# Mutating a nanobody against a bacterial YjbQ family protein

The target is a bacterial YjbQ family protein: MGELLHVRTTATKEVVDLTDRVQTIVRQAKMKEGLCCLFVSHTTAGLTTGEIGEGTEEDFLQIVEQIIPRIRFRHAHDPSHAWSHMAASLLGPSLAIPVSSGKLALGTWQSVMLVELDGPRERTIHCMLYPERQL

The starting nanobody, numbered sequentially along its chain: QVQLVESGGGLVQAGGSLRLSCAASGSISSNYQMGWYRQAPGKQRELVAAIFNGRMWIYADSVKGRFTISRDNAKNTVYLQMNSLKPGDTAVYYCNLDWSRRNREAEYWGQGTQVTVSS

In silico complex, binder last:
């Protein structure tokens, strides 16, 4: 069974680096080889990987804002809320990350990112670990 | 280089409360997590709760709604408020400080504090 990671976001749009926390979950589960699956159970936040640091995550948020246009949404009340549902769907709600030698198999500059699109909020992320079966 | 000192353990009746503290000292980077683990006799050490920079946290299912983890960043101190204690919560509770960032790892443990819950 997995664990629930709780995250408090503090801004309307925000990237939260989950890498260290997820690596700790993997290490404490003592899984040497396998798959780490993350799923954010919210319609206005997404999961992806990318570089964090030196303003890169702010640039990422700006790019998301620019490539997902504000259209005439059929949602009744708040176009920016409808926009955040659409943006979250396009980013995706899940990641599957291989685990090798007890560590997430991430590239050197690759971080696990929660992308908040309608904050501040408390977000929950399922972290499910699937050990590799023996040969 | 990091020392962890737990306090607040003891003997308490079922239904009672205890508050554990763990103060960290030494050479500590600014980006770390702290947590509480416990080990009962004959069992493996298990996570109780962990907190990451005051914004992210995890609880074991067995303690949700009864235990609360919090952190004072200025004092490098983590607290575990344990309410509605049950005999099954009897264990040695260990403070943990950990940073696993970008292929760099450091892990520290306290010596443990005994919590005993009588029925």
């Amino acid at each position: 069974m997995g664990e629930l990671l709780h995250v408090r976001t503090t801004a309307t749009k925000e990237v939260v680096d989950l890498t260290d926390r997820v690596q700790t979950i993997v290490r404490q589960a003592k899984m040497k080889e396998g798959l780490c699956c993350l799923f954010v159970s919210h319609t206005t936040a997404g999961l992806t990987t990318g570089e964090i640091g030196e303003g890169t995550e702010e640039d990422f948020l700006q790019i998301v804002e620019q490539i997902i246009p504000r259209i005439r949404f059929r949602h009744a009340h708040d176009p920016s809320h409808a926009w955040s549902h659409m943006a979250a769907s396009l980013l995706g709600p899940s990641l599957a990350i291989p685990v090798s030698s007890g560590k997430l198999a991430l590239g050197t500059w690759q971080s696990v990112m929660l992308v908040e699109l309608d904050g501040p909020r408390e977000r929950t992320i399922h972290c499910m670990l699937y050990p590799e079966r023996q040969l | 280089q990091v020392q962890l000192v737990e306090s607040g353990g003891g003997l308490v009746q079922a239904g009672g409360s205890l508050r554990l503290s763990c103060a960290a000292s030494g050479s500590i980077s600014s980006n770390y997590q702290m947590g509480w683990y416990r080990q009962a006799p004959g069992k493996q050490r298990e996570l109780v709760a962990a907190i990451f920079n005051g914004r992210m946290w995890i609880y074991a299912d067995s303690v949700k709604g009864r235990f609360t983890i919090s952190r004072d960043n200025a004092k490098n101190t983590v607290y575990l408020q344990m309410n509605s204690l049950k005999p099954g919560d009897t264990a040695v509770y260990y403070c943990n400080l950990d940073w696993s960032r970008r292929n760099r790892e450091a892990e520290y443990w306290g010596q443990g504090t005994q919590v005993t819950v009588s029925s």

All structures and outcomes here are computational predictions, with no assay behind them.

## The CDR2 strand and the CDR3 loop

For binding to the target, W57H in CDR2 is predicted to be harmful. In the starting design, our first reference, W57 pairs its backbone with target H6 and rests against target H6, R8 and E122. With histidine, the nanobody has no reliable modelled placement, suggesting that the smaller ring cannot replace tryptophan's broad surface.

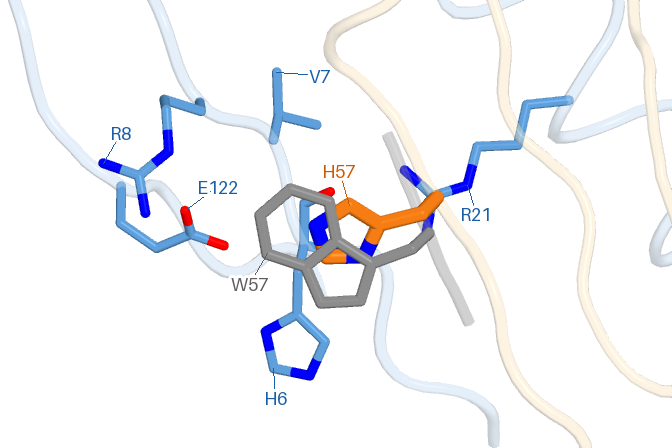
W57H beside target H6, R8 and E122, with the old side chain gray, the new one orange and target residues blue. Here and below, any dashes link polar atoms that lie close in one sampled model; some don't hold up in repeat predictions, and the text doesn't count them.

Under the S100T+E105K variant, interaction with the target is predicted to be essentially unaffected. In CDR3, threonine keeps serine's hydrogen bond to target R27, while lysine gives up the salt bridge to target K103 and only grazes R27. Neither mutation is kept.

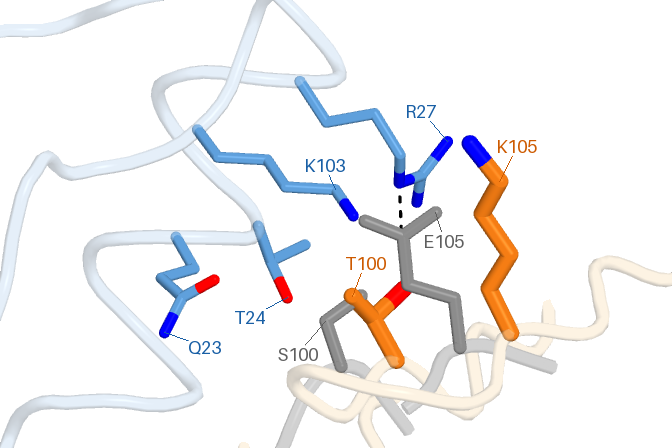
S100T+E105K with target Q23, T24, R27 and K103.

M56L+D98Y is expected to weaken binding. In the reference, CDR2's M56 nestles against target V7, L18 and R21, and CDR3's D98 forms a salt bridge with target R27. The variant cannot be placed confidently; leucine's branching, the lost charge or both could be responsible.

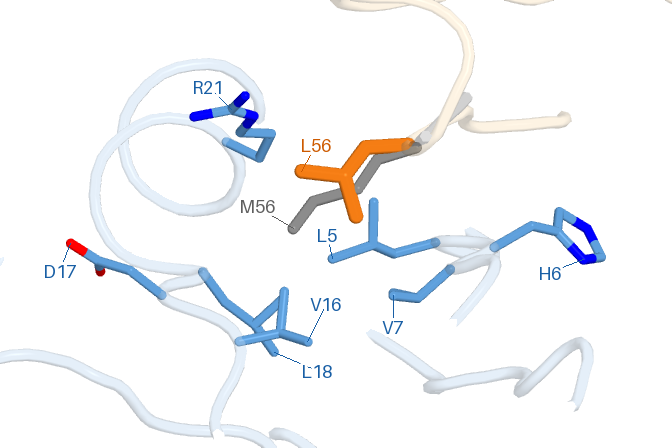
M56L among target V7, L18 and R21.

For predicted binding, E105A is beneficial. Alanine trades the salt bridge with target K103 for packing against target R27, and binder R102 gains a hydrogen bond to the backbone of target G107. A small neutral side chain may let CDR3 settle better. This variant becomes the reference.

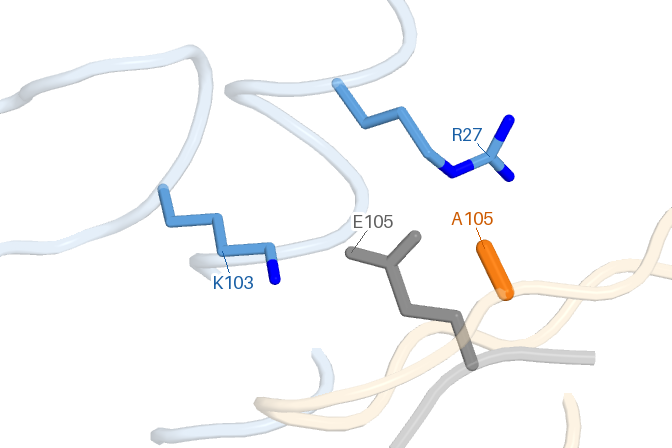
E105A with target R27 and K103.

Under the R101T variant, modelled interaction is favoured. Both side chains merely brush target D20 and Q23, so the gain may be indirect. Binder R102 adds a backbone hydrogen bond to target D20, and binder Y37 and E107 gain contacts with target Q28, although binder W57 and A105 lose some packing. R101T joins the reference.

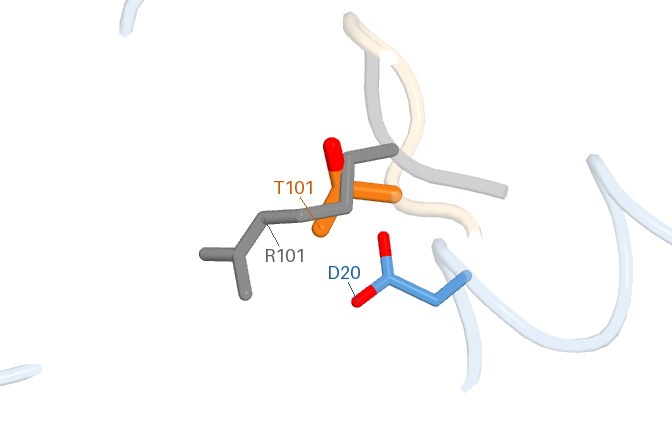
R101T near target D20.

## Along CDR2 and beside the target helix

Y59N is expected to weaken binding greatly. This CDR2 tyrosine scarcely reaches target L4, yet asparagine leaves the complex without a dependable arrangement. The contacts do not explain so large an effect.

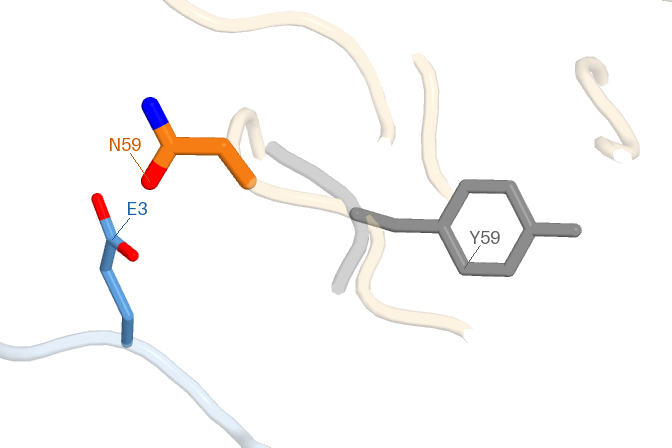
Y59N laid onto the earlier design's pose, near target E3.

For binding to the target, F52M is computed to be inconsequential. The CDR2 ring lies against R21 in the target helix, whereas methionine finds no lasting contact. Binder I58 picks up packing against that arginine, which may compensate. The reference keeps F52.

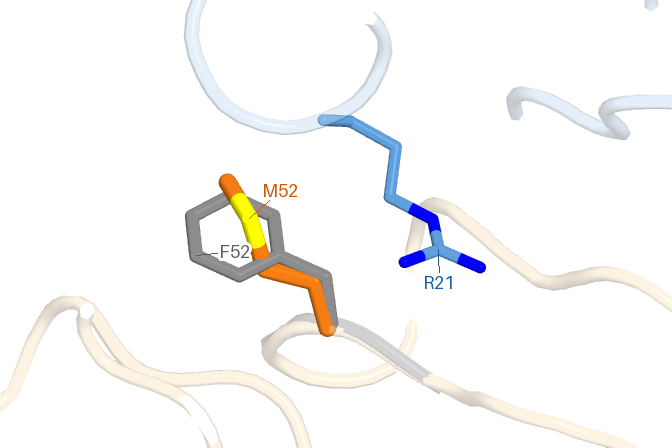
F52M beside target R21.

Under the R55Y variant, predicted interaction is disfavoured. Tyrosine preserves backbone pairing with target R8, but loses a further hydrogen bond to that backbone and the salt bridge to target E14. Binder Y37 and E107 also lose contacts with target Q28. The ring apparently offers little in place of arginine's polar contacts.

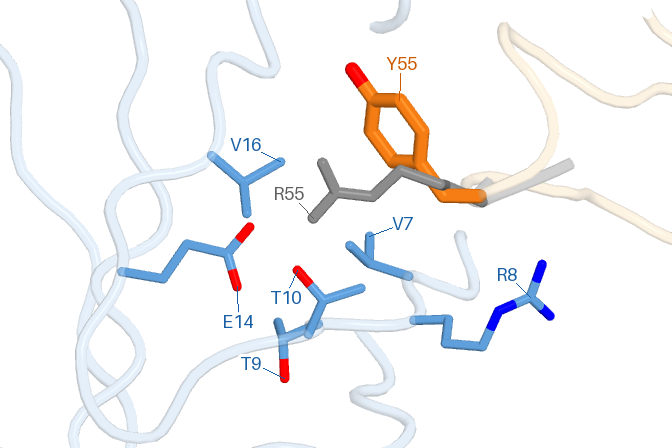
R55Y with target R8, T10 and E14.

F52I+D98S is expected to weaken binding severely. It removes the ring lying against target R21 and the carboxylate that engages target R27 and Q28, and no trustworthy pose remains. Since F52M is tolerated, suspicion falls on D98S, but isoleucine is shaped differently from methionine and neither mutation is isolated.

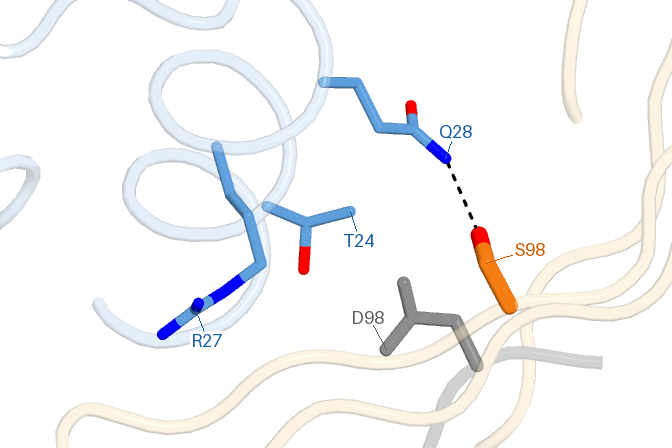
D98S with target T24, R27 and Q28.

For modelled binding, G54L+N103I is harmful. In CDR2, leucine retains glycine's backbone hydrogen bond to target R8; in CDR3, isoleucine loses only a glancing contact with target K103. Other binder contacts with target D20 and Q28 disappear, suggesting that one or both mutations shift the fit against the helix.

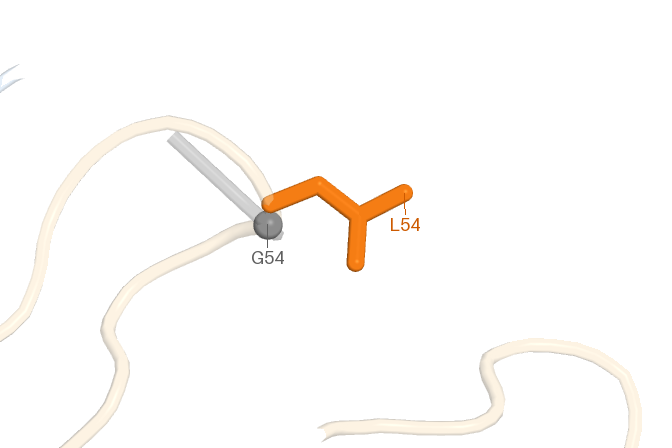
G54L, with no target residue close enough to draw.

Under the M56E variant, interaction is predicted to be strongly disfavoured. Methionine's packing against target V7, L18 and R21 gives way to an uncertain pose. Burying a carboxylate beside valine and leucine probably costs more than the nearby arginine can repay.

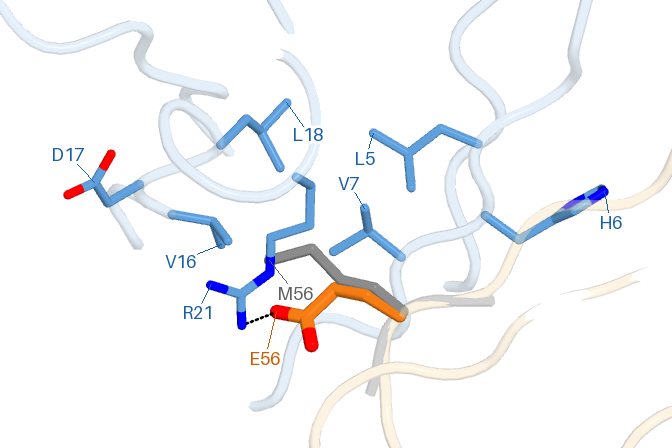
M56E among target V7, L18 and R21.

Q33L+A105P is expected to weaken binding sharply. CDR1's Q33 only skims target R21 and T24, and CDR3's A105 skims target R27, yet the variant has no reliable placement. Such light contacts explain little. Proline may constrain the loop, or the polar glutamine may have a structural role.

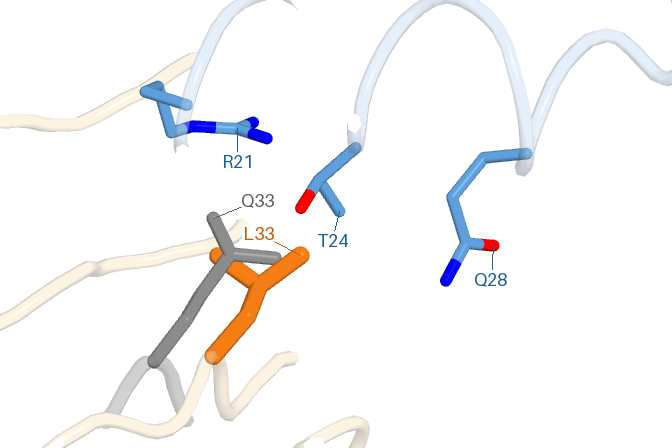
Q33L near target R21, T24 and Q28.

## CDR3 against the helix and a neighbouring loop

For binding to the target, N53D+S100T is predicted to be beneficial. Binder position 53, in CDR2, makes no steady contact before or after. T100 keeps the hydrogen bond to target R27 and, with its extra methyl group, now lies against target Q23 and T24. Binder D98 and T101 also gain packing on the helix, though hydrogen bonds to target D20 and Q28 are lost. S100T brings no gain in its earlier pairing with E105K, so the credit is uncertain. Both mutations enter the reference.

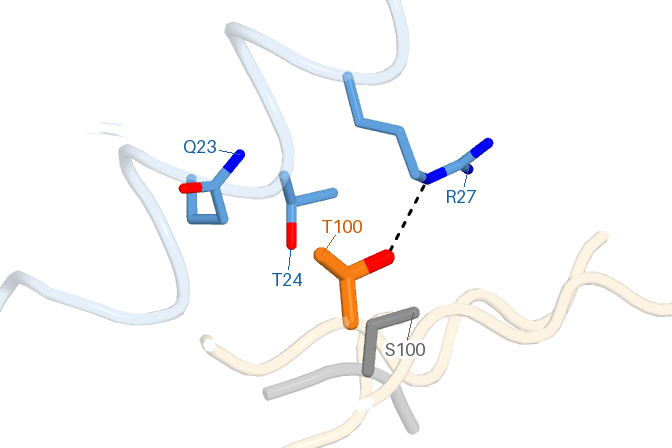
S100T with target Q23, T24 and R27.

Under the G54L+R102G variant, computed interaction is disfavoured. L54 again keeps the backbone bond to target R8, but glycine cannot replace R102's hydrogen bonds to the backbone of target loop residues G107, T108 and Q110. Binder D98 and T100 lose helix packing too. Losing arginine is a plausible cause, although G54L appears in both this setback and an earlier one.

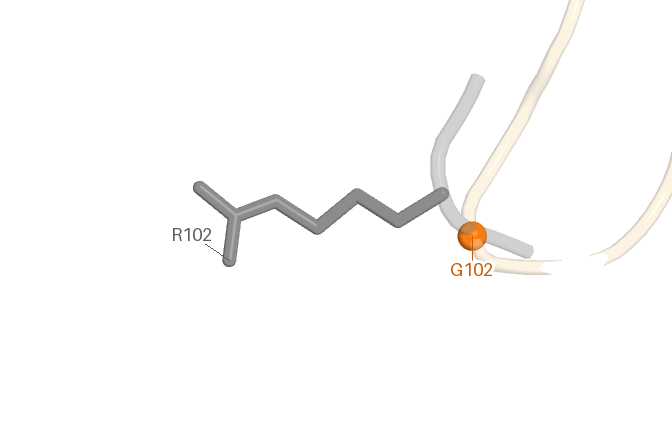
R102G, with the old binder laid onto the new pose and no target residue close enough to draw.

R55E+R102Y is expected to weaken binding substantially. E55 keeps its backbone pairing and forms a salt bridge with target R8 in place of the one with target E14. Y102 loses the hydrogen bonds to the target loop and makes only faint contacts, including target L104 and L106. This again hints that R102 matters, without isolating it.

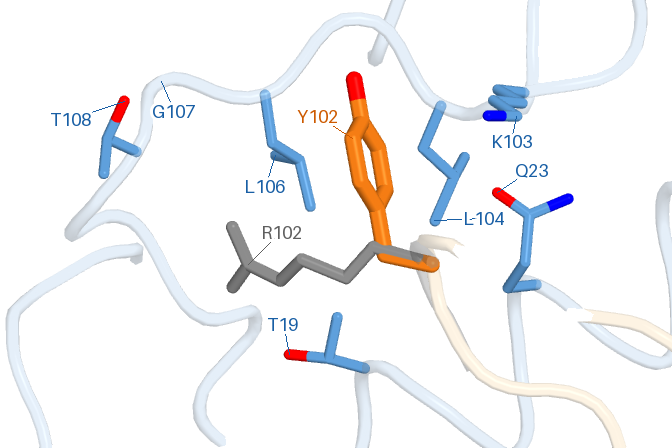
R102Y near target L104, L106, G107 and T108.

## The target's N-terminal strand and the end of its helix

For predicted binding, I58L+E107D is highly beneficial. In CDR2, L58 stays against target L5 and I25, while framework L47 takes over the contact with target E3. Binder Y59 now pairs its backbone with target L4, extending the strand pairing, and binder R55 reaches target T10. In CDR3, the shorter D107 keeps the salt bridge to target R27 and adds a hydrogen bond to target Q28. These gains seem to outweigh contacts lost by binder Y37, M56 and R102. Both mutations are carried forward, their separate shares unknown.

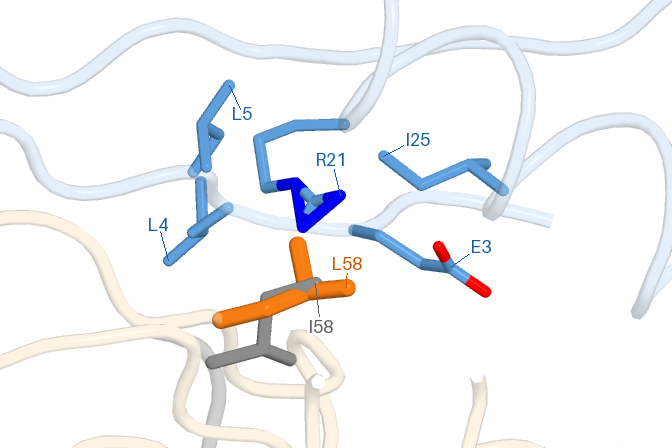
I58L with target E3, L4, L5 and I25.

Under the R55L+Y59V variant, modelled interaction is about the same. L55 loses the salt bridge to target E14, but keeps its backbone pairing and lies against target R8 and T10, so packing may substitute for charge. V59 preserves tyrosine's backbone bond to target L4 and its packing against target H6. The reference stays.

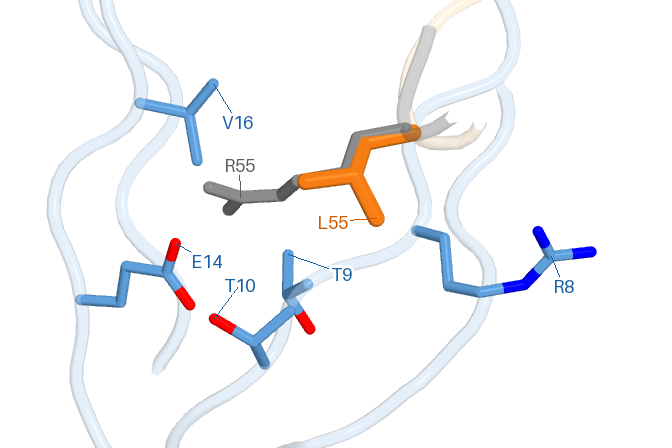
R55L with target R8, T10 and E14.

Q33M+Y59N is expected to weaken binding greatly. In the reference, Q33 lightly touches target R21 and T24, while Y59 pairs with target L4 and leans on target H6. The variant yields no convincing pose. Y59N is already damaging alone and may suffice here, though Q33M could contribute.

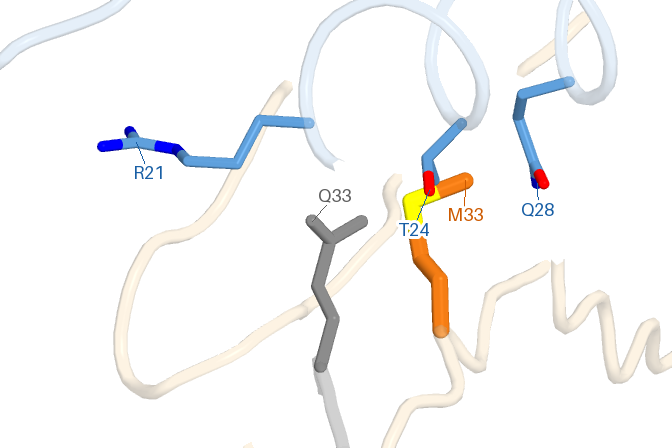
Q33M near target R21, T24 and Q28.

## The whole interface

The best design carries N53D+I58L+S100T+R101T+E105A+E107D. Its interface is confidently modelled, and it is predicted to bind far better than the start.

Its sequence: QVQLVESGGGLVQAGGSLRLSCAASGSISSNYQMGWYRQAPGKQRELVAAIFDGRMWLYADSVKGRFTISRDNAKNTVYLQMNSLKPGDTAVYYCNLDWTTRNRAADYWGQGTQVTVSS

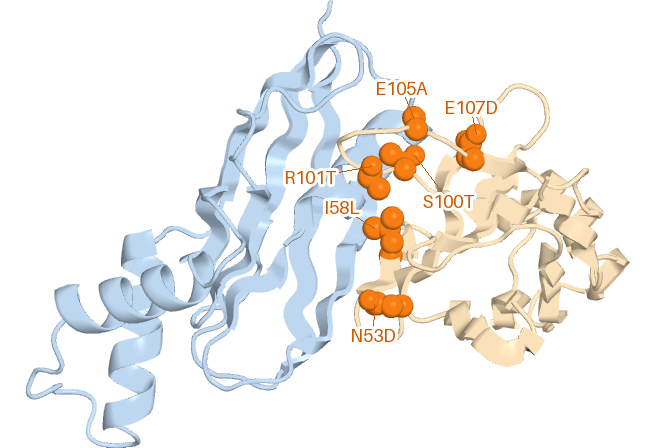
The final complex, with the target pale blue, the binder pale orange and side chains that differ from the start as orange spheres.

The predictions favour a binder whose CDR2 runs along the target's N-terminal strand, with the backbones of binder positions 55, 57 and 59 paired to target R8, H6 and L4. On the binder, they favour a broad aromatic at 57, nonpolar methionine at 56 and leucine at 58, the last tested only alongside D107. Arginine at 55 and tyrosine at 59 serve well, and leucine and valine together are an acceptable replacement.

Against the target helix, the favoured CDR3 offers short acidic side chains at 98 and 107 to target R27 and Q28, with compact threonines at 100 and 101 and alanine at 105. An arginine at binder position 102 supplies hydrogen bonds to the neighbouring target loop.

The predictions argue against glutamate at binder position 56, histidine at 57, tyrosine at 55 and asparagine at 59. Less certainly, because the evidence comes from paired mutations, they discourage replacing binder Q33, G54, D98 or R102, or placing proline at 105.